Client: The target is a bacterial glycine cleavage system H protein. What is the site like?

Consultant: It spans strands, loops and helices, mixing hydrophobic side chains with acidic residues and lysines.

Client: Here is the target sequence: MVELEKLRFTKTHEWLRVEGDIGYIGITDHAQKEITDVVFVELPSVGKELPKGQEAAVVESVKAAFSLYAPVSGKVVKANDAIEKDPSLVNKSPYEDGWLYALEIKDKSEIDALLTYNGYLEFIKEGEH

And the starting minibinder, 69 residues in three helices: GEDEEFYRRMTRQVRRASVEKQATMIEALKSSIRYLMERAGGDPELERKIEATKRALAKAREIHERRLQ

Modelled complex:
């Protein structure tokens, strides 16, 4: 069970799990519900340098294409091959098996600017207005 | 509408992809269809998504086959 309190969140619905110098990235449960059934995911190439806020991935559903942005600056070190073969993992397990890619984090001070889980919940609640 | 926009987006992505990436995209579309079918149970929205995804898969195979020649 992933402890959501240990994750950081963006206003564009990414989550970040920090493990040493590596950050794993995926989309929130809220986002996967809004996207509905994911049929394809475009992931960044291993080795790509991503500044914070750079478009990094695209999640495709019949409903629409949803762009995802790097939550922190870093270099892509992993892309989740399981997602490329079974996009439904994004729907079934957004915080665990449904992770998308991982970065070697360039600037750990950027993590402090990201939302906590409770901050993210307040953010999405305000968006309902 | 939405189904037609999906078809156009997927077609564009397949055309710009490498041959290797095209094969991966085809496998993802197949997996997505299977998952939708497992859940469909006569639900019209899921049946529509299945048909839209099957159409995208057929086009992806067509583009990929031409690239292999």
């Amino acid at each position: 069970m992933v402890e959501l309190e240990k994750l950081r969140f963006t206003k564009t619905h990414e989550w970040l799990r920090v493990e040493g110098d590596i950050g794993y990235i995926g989309i929130t449960d809220h986002a996967q519900k809004e996207i509905t059934d994911v049929v394809f995911v475009e992931l960044p190439s291993v080795g790509k340098e991503l500044p914070k806020g750079q478009e990094a991935a695209v999640v495709e559903s019949v409903k629409a294409a949803f762009s995802l942005y790097a939550p922190v600056s870093g270099k892509v070190v992993k892309a989740n091959d399981a997602i490329e073969k079974d996009p439904s993992l994004v729907n079934k397990s957004p915080y665990e098996d449904g992770w998308l890619y991982a970065l070697e984090i360039k600037d750990k001070s950027e993590i402090d600017a990201l939302l906590t889980y409770n901050g993210y919940l307040e953010f999405i609640k305000e968006g309902e207005h | 509408g939405e189904d037609e926009e999906f078809y156009r987006r997927m077609t564009r992505q397949v055309r710009r992809a490498s041959v290797e990436k095209q094969a991966t995209m085809i496998e993802a579309l197949k997996s997505s269809i299977r998952y939708l079918m497992e859940r469909a149970g006569g639900d019209p929205e899921l049946e529509r998504k299945i048909e839209a995804t099957k159409r995208a898969l057929a086009k992806a195979r067509e583009i990929h086959e031409r690239r292999l020649q």

Consultant: All structures here are modelled, so every effect on binding is predicted rather than measured.

Client: What does p.Glu2Val do in the binder's first helix?

Consultant: It brings a large predicted loss. Glu2 rests against target Val62 and Lys63, which the shorter valine only grazes. Binder Phe6 and Arg9 also lose contacts around target Ser61.

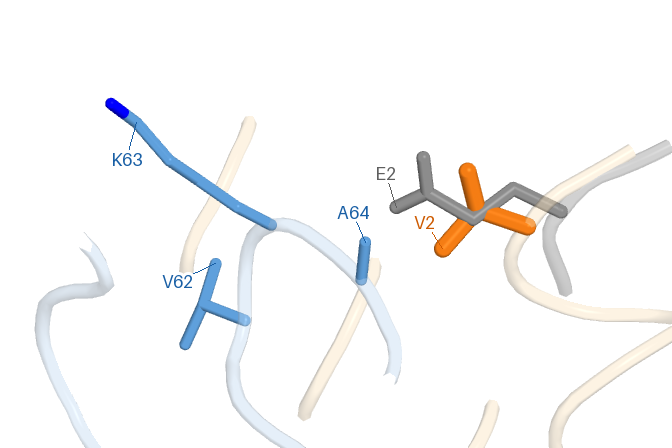
p.Glu2Val near target Val62, Lys63 and Ala64, with the old binder overlaid on the new pose (old side chain gray, new orange, target blue). Only one of the repeated predictions is pictured each time, with dashes for its possible hydrogen bonds; only those that persist from model to model count as bonds in the text.

Client: And p.Phe6Met/p.Glu27Tyr?

Consultant: That design comes out far behind in the prediction, with no reliable placement. Phe6 lay against target Val39, Ser61 and Val62, while Glu27 only brushed target Lys85. Losing the ring may matter, but either edit could be responsible.

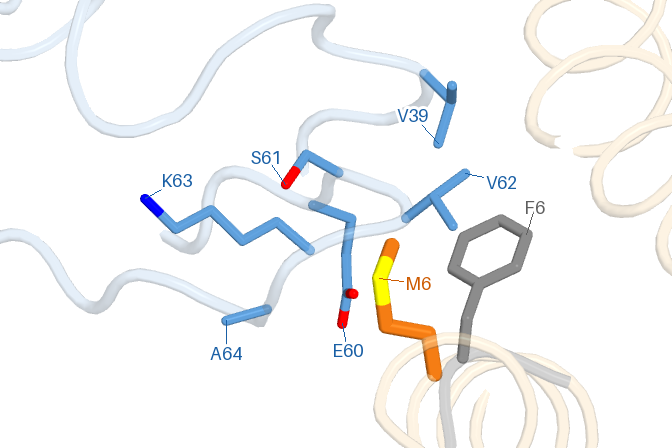
p.Phe6Met overlaid on the earlier pose, near target Val39, Ser61 and Val62.

Client: What about p.Gln13Arg, in helix 1?

Consultant: A predicted gain, making this the working design. Glutamine touched target Phe40 and hydrogen-bonded to Glu60. Arginine keeps the Phe40 contact, reaches target Val58, and forms salt bridges with Glu42 and Glu60. Its length and positive charge appear to suit that acidic pair.

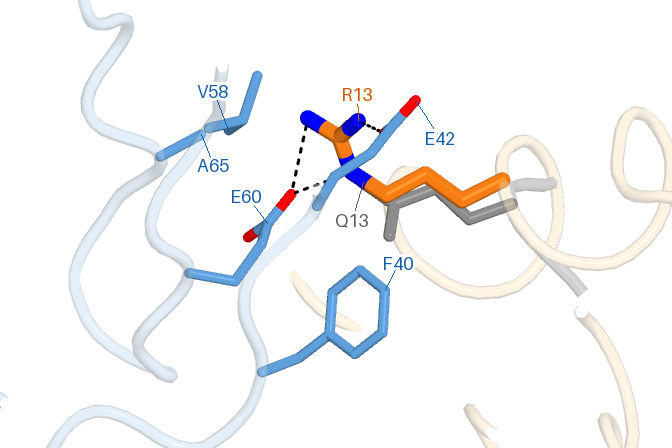
p.Gln13Arg near target Phe40, Glu42 and Glu60.

Client: From there, p.Arg9Tyr/p.Lys21Val?

Consultant: Predicted binding is much weaker, and the placement is uncertain. Binder Arg9 and Lys21 paired with target Glu60 and Glu84 respectively, so removing both positive charges is a plausible cause.

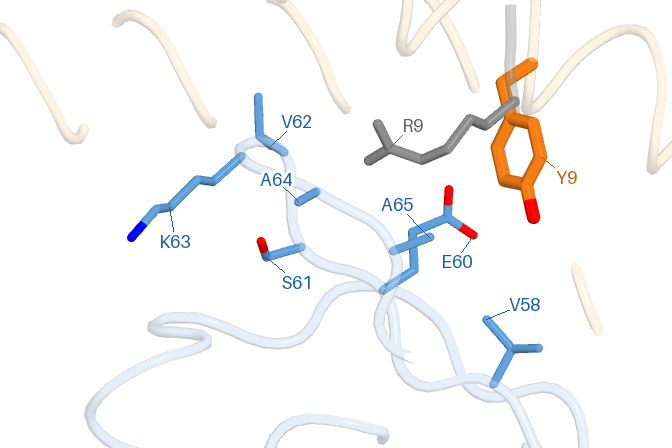
p.Arg9Tyr near target Glu60, Ser61 and Ala65.

Client: How does p.Arg13Ile/p.Leu36Val fare?

Consultant: It is expected to be a far weaker binder, with no dependable pose. Isoleucine cannot make Arg13's salt bridges, and valine shortens a side chain that met target Asp37. Their effects cannot be separated.

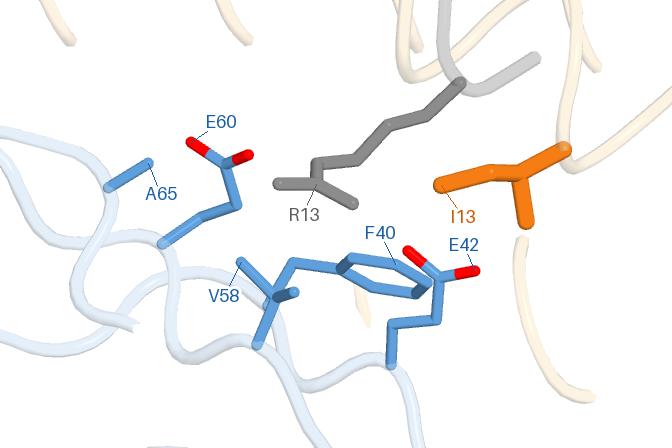
p.Arg13Ile near target Phe40, Glu42 and Glu60.

Client: And p.Asp3Pro/p.Glu45Asp/p.Lys49Gln/p.Thr53Val, mostly in helix 3?

Consultant: It comes out ahead in the prediction, and all four edits join the working design. Asp45 gains a salt bridge to target Lys63, and Val53 meets target Val39, which threonine hardly reached. Gln49 stays against target Val62 but gives up lysine's bonds to Thr36 and Asp37; Pro3 remains peripheral. The new contacts may outweigh those lost, though no edit is isolated.

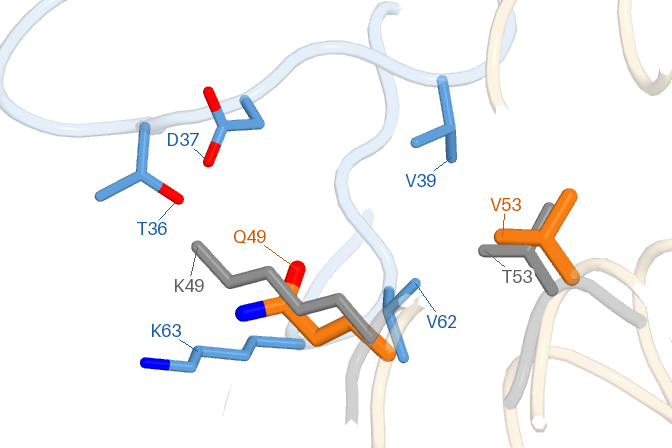
p.Lys49Gln/p.Thr53Val near target Asp37, Val39 and Val62.

Client: What happens with p.Arg66Glu?

Consultant: Predicted binding is essentially unchanged, so Arg66 stays. Neither side chain at this helix 3 position makes lasting contact with the target.

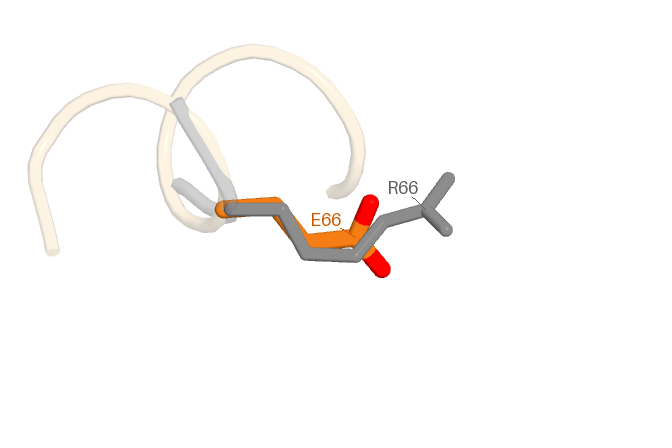
p.Arg66Glu, with no target residue close enough to draw.

Client: And p.Arg13Leu/p.Tyr35Phe?

Consultant: That is a predicted loss. Leu13 touches target Phe40 and Glu42 but forms no salt bridges. Phe35 still lies along target Ser88 and Lys92, without the hydroxyl that bonded to Asp37. Packing alone seems not to replace those polar interactions.

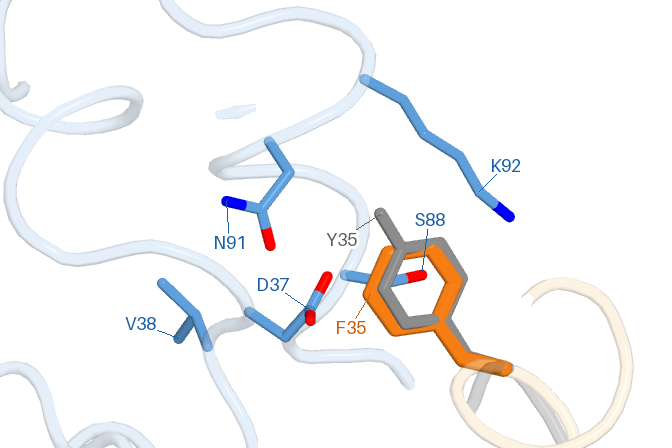
p.Tyr35Phe near target Asp37, Ser88 and Lys92.

Client: What of p.Glu2Phe/p.Ser32Asn?

Consultant: The predicted loss is large. Both positions keep their partners, target Lys63 and Val39, so their own contacts don't explain it. Elsewhere, binder Met25 leaves target Phe40, and binder Tyr35 and Arg39 lose packing against target Asp37, perhaps because helix 2 shifts.

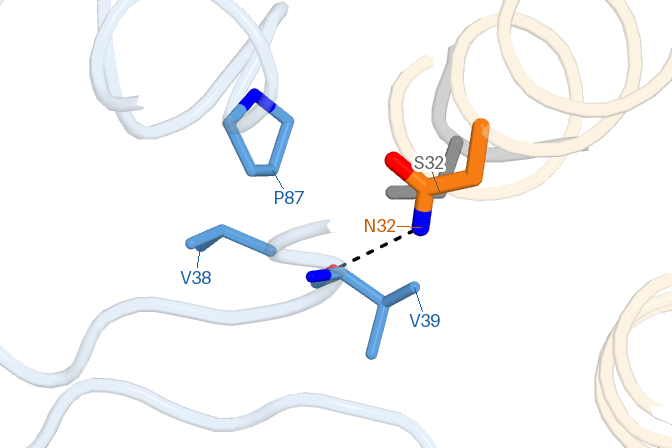
p.Ser32Asn near target Val38, Val39 and Pro87.

Client: How about p.Ala28Val, in helix 2?

Consultant: It comes out about level in the prediction, and Ala28 stays. Valine adds target Phe40 and Glu84 to alanine's contact with Pro87, but neighbouring binder residues lose contacts, possibly cancelling the benefit.

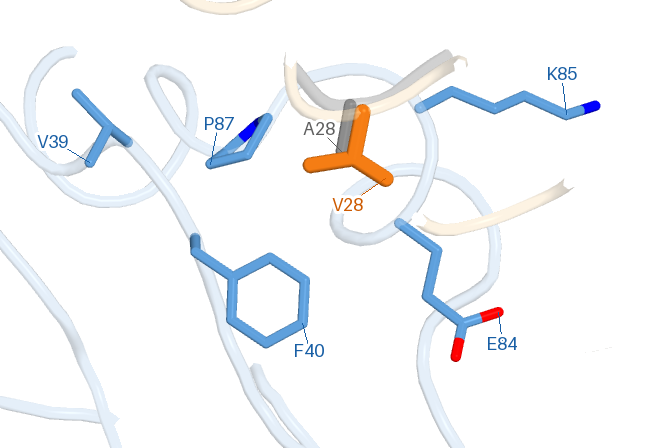
p.Ala28Val near target Phe40, Glu84 and Pro87.

Client: And p.Thr24Val/p.Ser31Ala/p.Asp45Glu/p.Val53Thr?

Consultant: This is expected to be a weaker binder. Val24 still touches target Glu84, but the other edits remove, respectively, a hydrogen bond to target Asp86, the salt bridge to Lys63 and packing against Val39. Any could contribute.

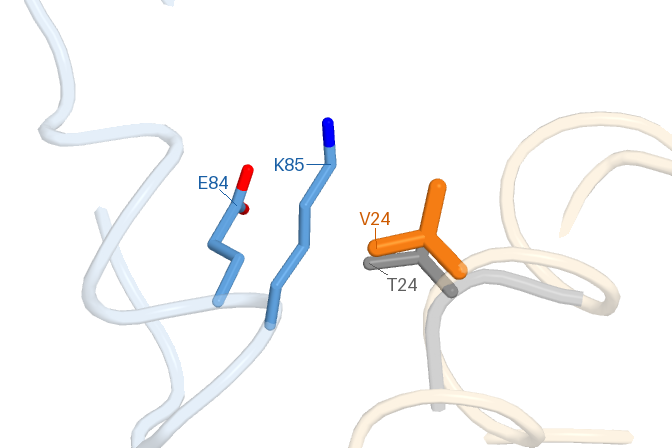
p.Thr24Val near target Glu84 and Lys85.

Client: What does p.Lys30Glu/p.Ala60Val do?

Consultant: Predicted binding is stronger, and both edits enter the working design. Neither position steadily touches the target before or after, so direct contacts offer no explanation. Binder Arg9, Arg13 and Ala28 gain packing against target Glu60, Glu42 and Phe40 respectively, suggesting an indirect effect.

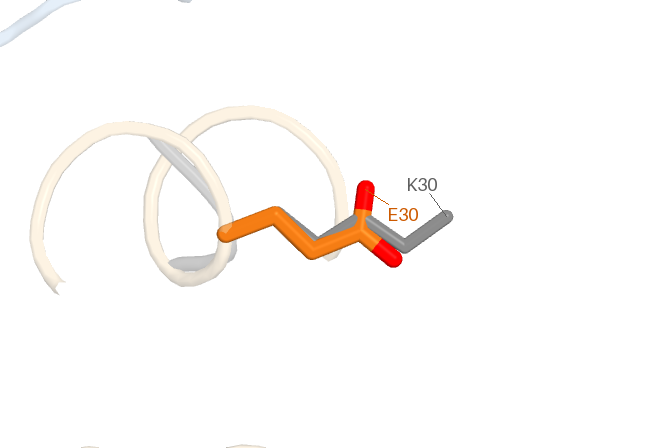
p.Lys30Glu, with no target residue close enough to draw.

Client: And p.Met10Leu/p.Arg13His/p.Ser32Pro/p.Leu46Phe?

Consultant: It falls far behind in the prediction. His13 offers a hydrogen bond to target Glu60 in place of arginine's salt bridges. Pro32 loses serine's bond to the target Val39 backbone and may distort helix 2. Leu10 still meets target Phe40, and Phe46 stays marginal.

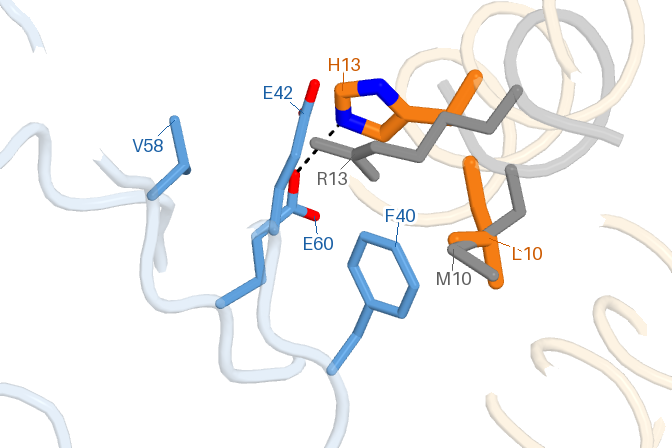
p.Met10Leu/p.Arg13His near target Phe40, Glu42 and Glu60.

Client: What about p.Thr24Asn?

Consultant: The prediction hardly moves, so Thr24 stays. Threonine leans on target Glu84 while asparagine only skims it, suggesting this contact contributes little.

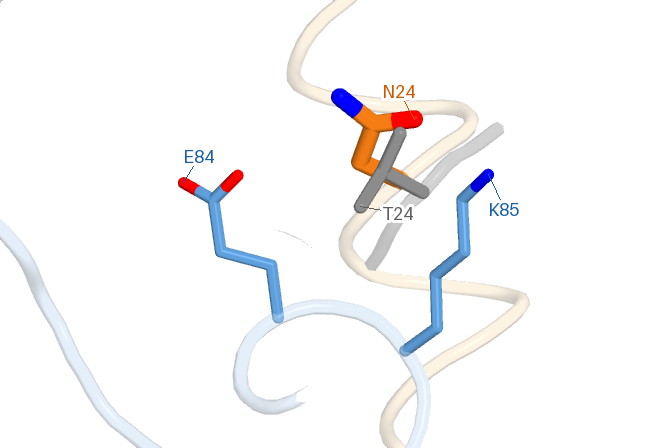
p.Thr24Asn near target Glu84 and Lys85.

Client: How does p.Phe6Tyr/p.Glu27Met compare?

Consultant: Predicted binding is weaker. Tyr6 retains target Val39 and Val62, and Met27 retains target Lys85, but binder Pro3 and Arg9 lose packing. The added hydroxyl might nudge helix 1, though the cause is unclear.

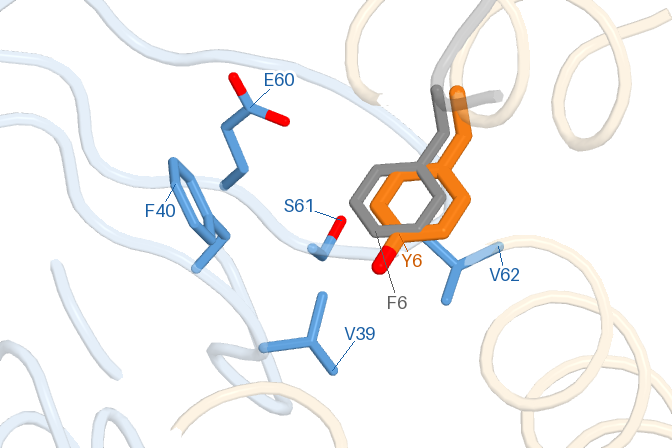
p.Phe6Tyr near target Val39 and Val62.

Client: And p.Pro3Leu/p.Ser31Ala/p.Leu36Phe/p.Ala52Gly?

Consultant: A large predicted loss, with no trustworthy pose. Ala31 cannot hydrogen-bond to target Asp86 as serine did, Phe36 may crowd leucine's place against target Asp37 and Val39, and glycine may loosen helix 3. None can be singled out.

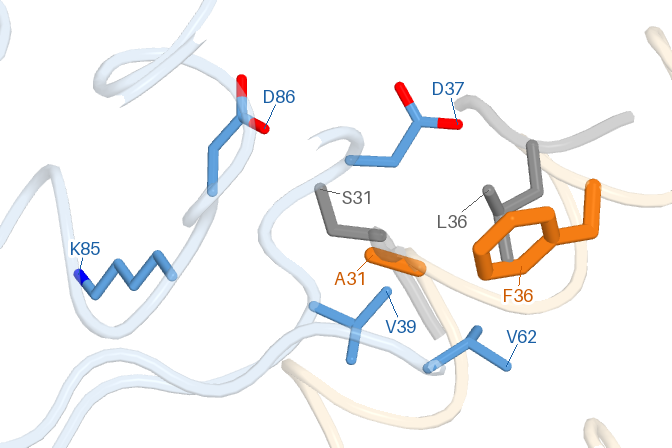
p.Ser31Ala/p.Leu36Phe near target Asp37, Val39 and Asp86.

Client: What happens with p.Arg39Leu, in helix 2?

Consultant: It is expected to bind about equally well, and the working design keeps Arg39. Both arginine's salt bridge and binder Tyr35's hydrogen bond to target Asp37 disappear, so those bonds seem dispensable here.

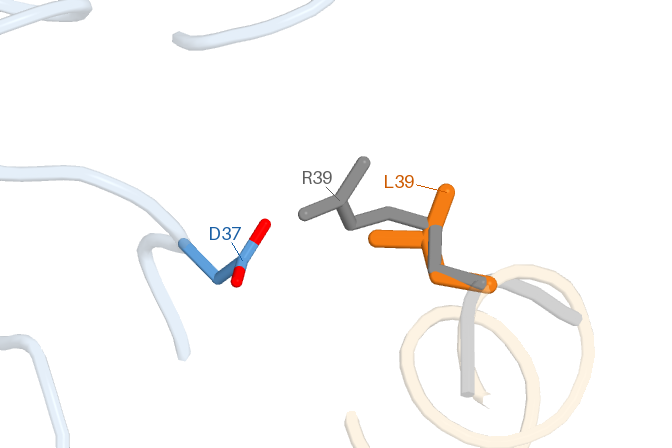
p.Arg39Leu near target Asp37.

Client: And p.Met10Tyr/p.Arg13His/p.Lys21Asn/p.Tyr35Asp?

Consultant: Predicted binding is far weaker, and the binder cannot be placed confidently. The edits remove the charges paired with target Glu42, Glu60 and Glu84 at binder positions 13 and 21, add bulk beside target Phe40, and put an acid near target Asp37. Poorer charge matching is a likely contributor.

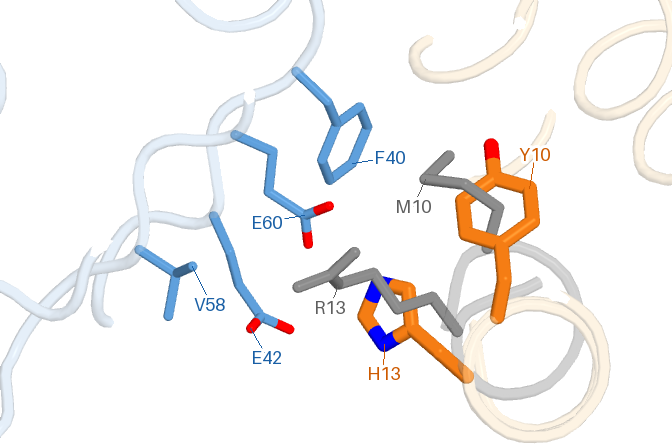
p.Met10Tyr/p.Arg13His overlaid on the earlier pose, near target Phe40, Glu42 and Glu60.

Client: Which design is best overall?

Consultant: The one carrying p.Asp3Pro/p.Gln13Arg/p.Lys30Glu/p.Glu45Asp/p.Lys49Gln/p.Thr53Val/p.Ala60Val. Its interface is confidently modelled, and it is expected to be a much stronger binder than the start. Its sequence is: GEPEEFYRRMTRRVRRASVEKQATMIEALESSIRYLMERAGGDPDLERQIEAVKRALAKVREIHERRLQ

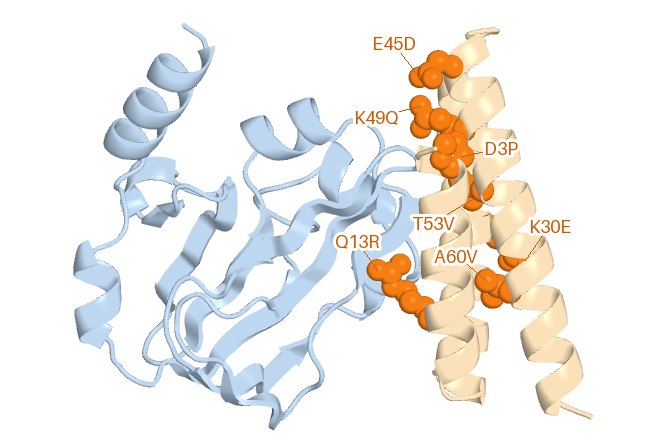
The final complex, with the target pale blue, the binder pale orange and side chains that differ from the start as orange spheres.

Client: So what does this target want from a binder?

Consultant: The predictions most clearly favor arginine at binder position 13, lying against target Phe40 and bridging Glu42 and Glu60. Evidence elsewhere comes largely from combined edits. It favors positive side chains at binder positions 9 and 21, facing target Glu60 and Glu84, and aspartate at 45, facing target Lys63. It also favors hydrophobic Phe6, Leu36 and Val53 around target Val39, small hydrogen-bonding serines at binder positions 31 and 32, and keeping the binder's Glu2 and Tyr35.

Binder positions 24, 28, 39 and 66 each tolerate a substitution without predicted benefit. The predictions argue against removing the positive charges that face the target's glutamates, putting valine at binder position 2 and, more tentatively, adding bulk or proline where helix 2 meets target Val39.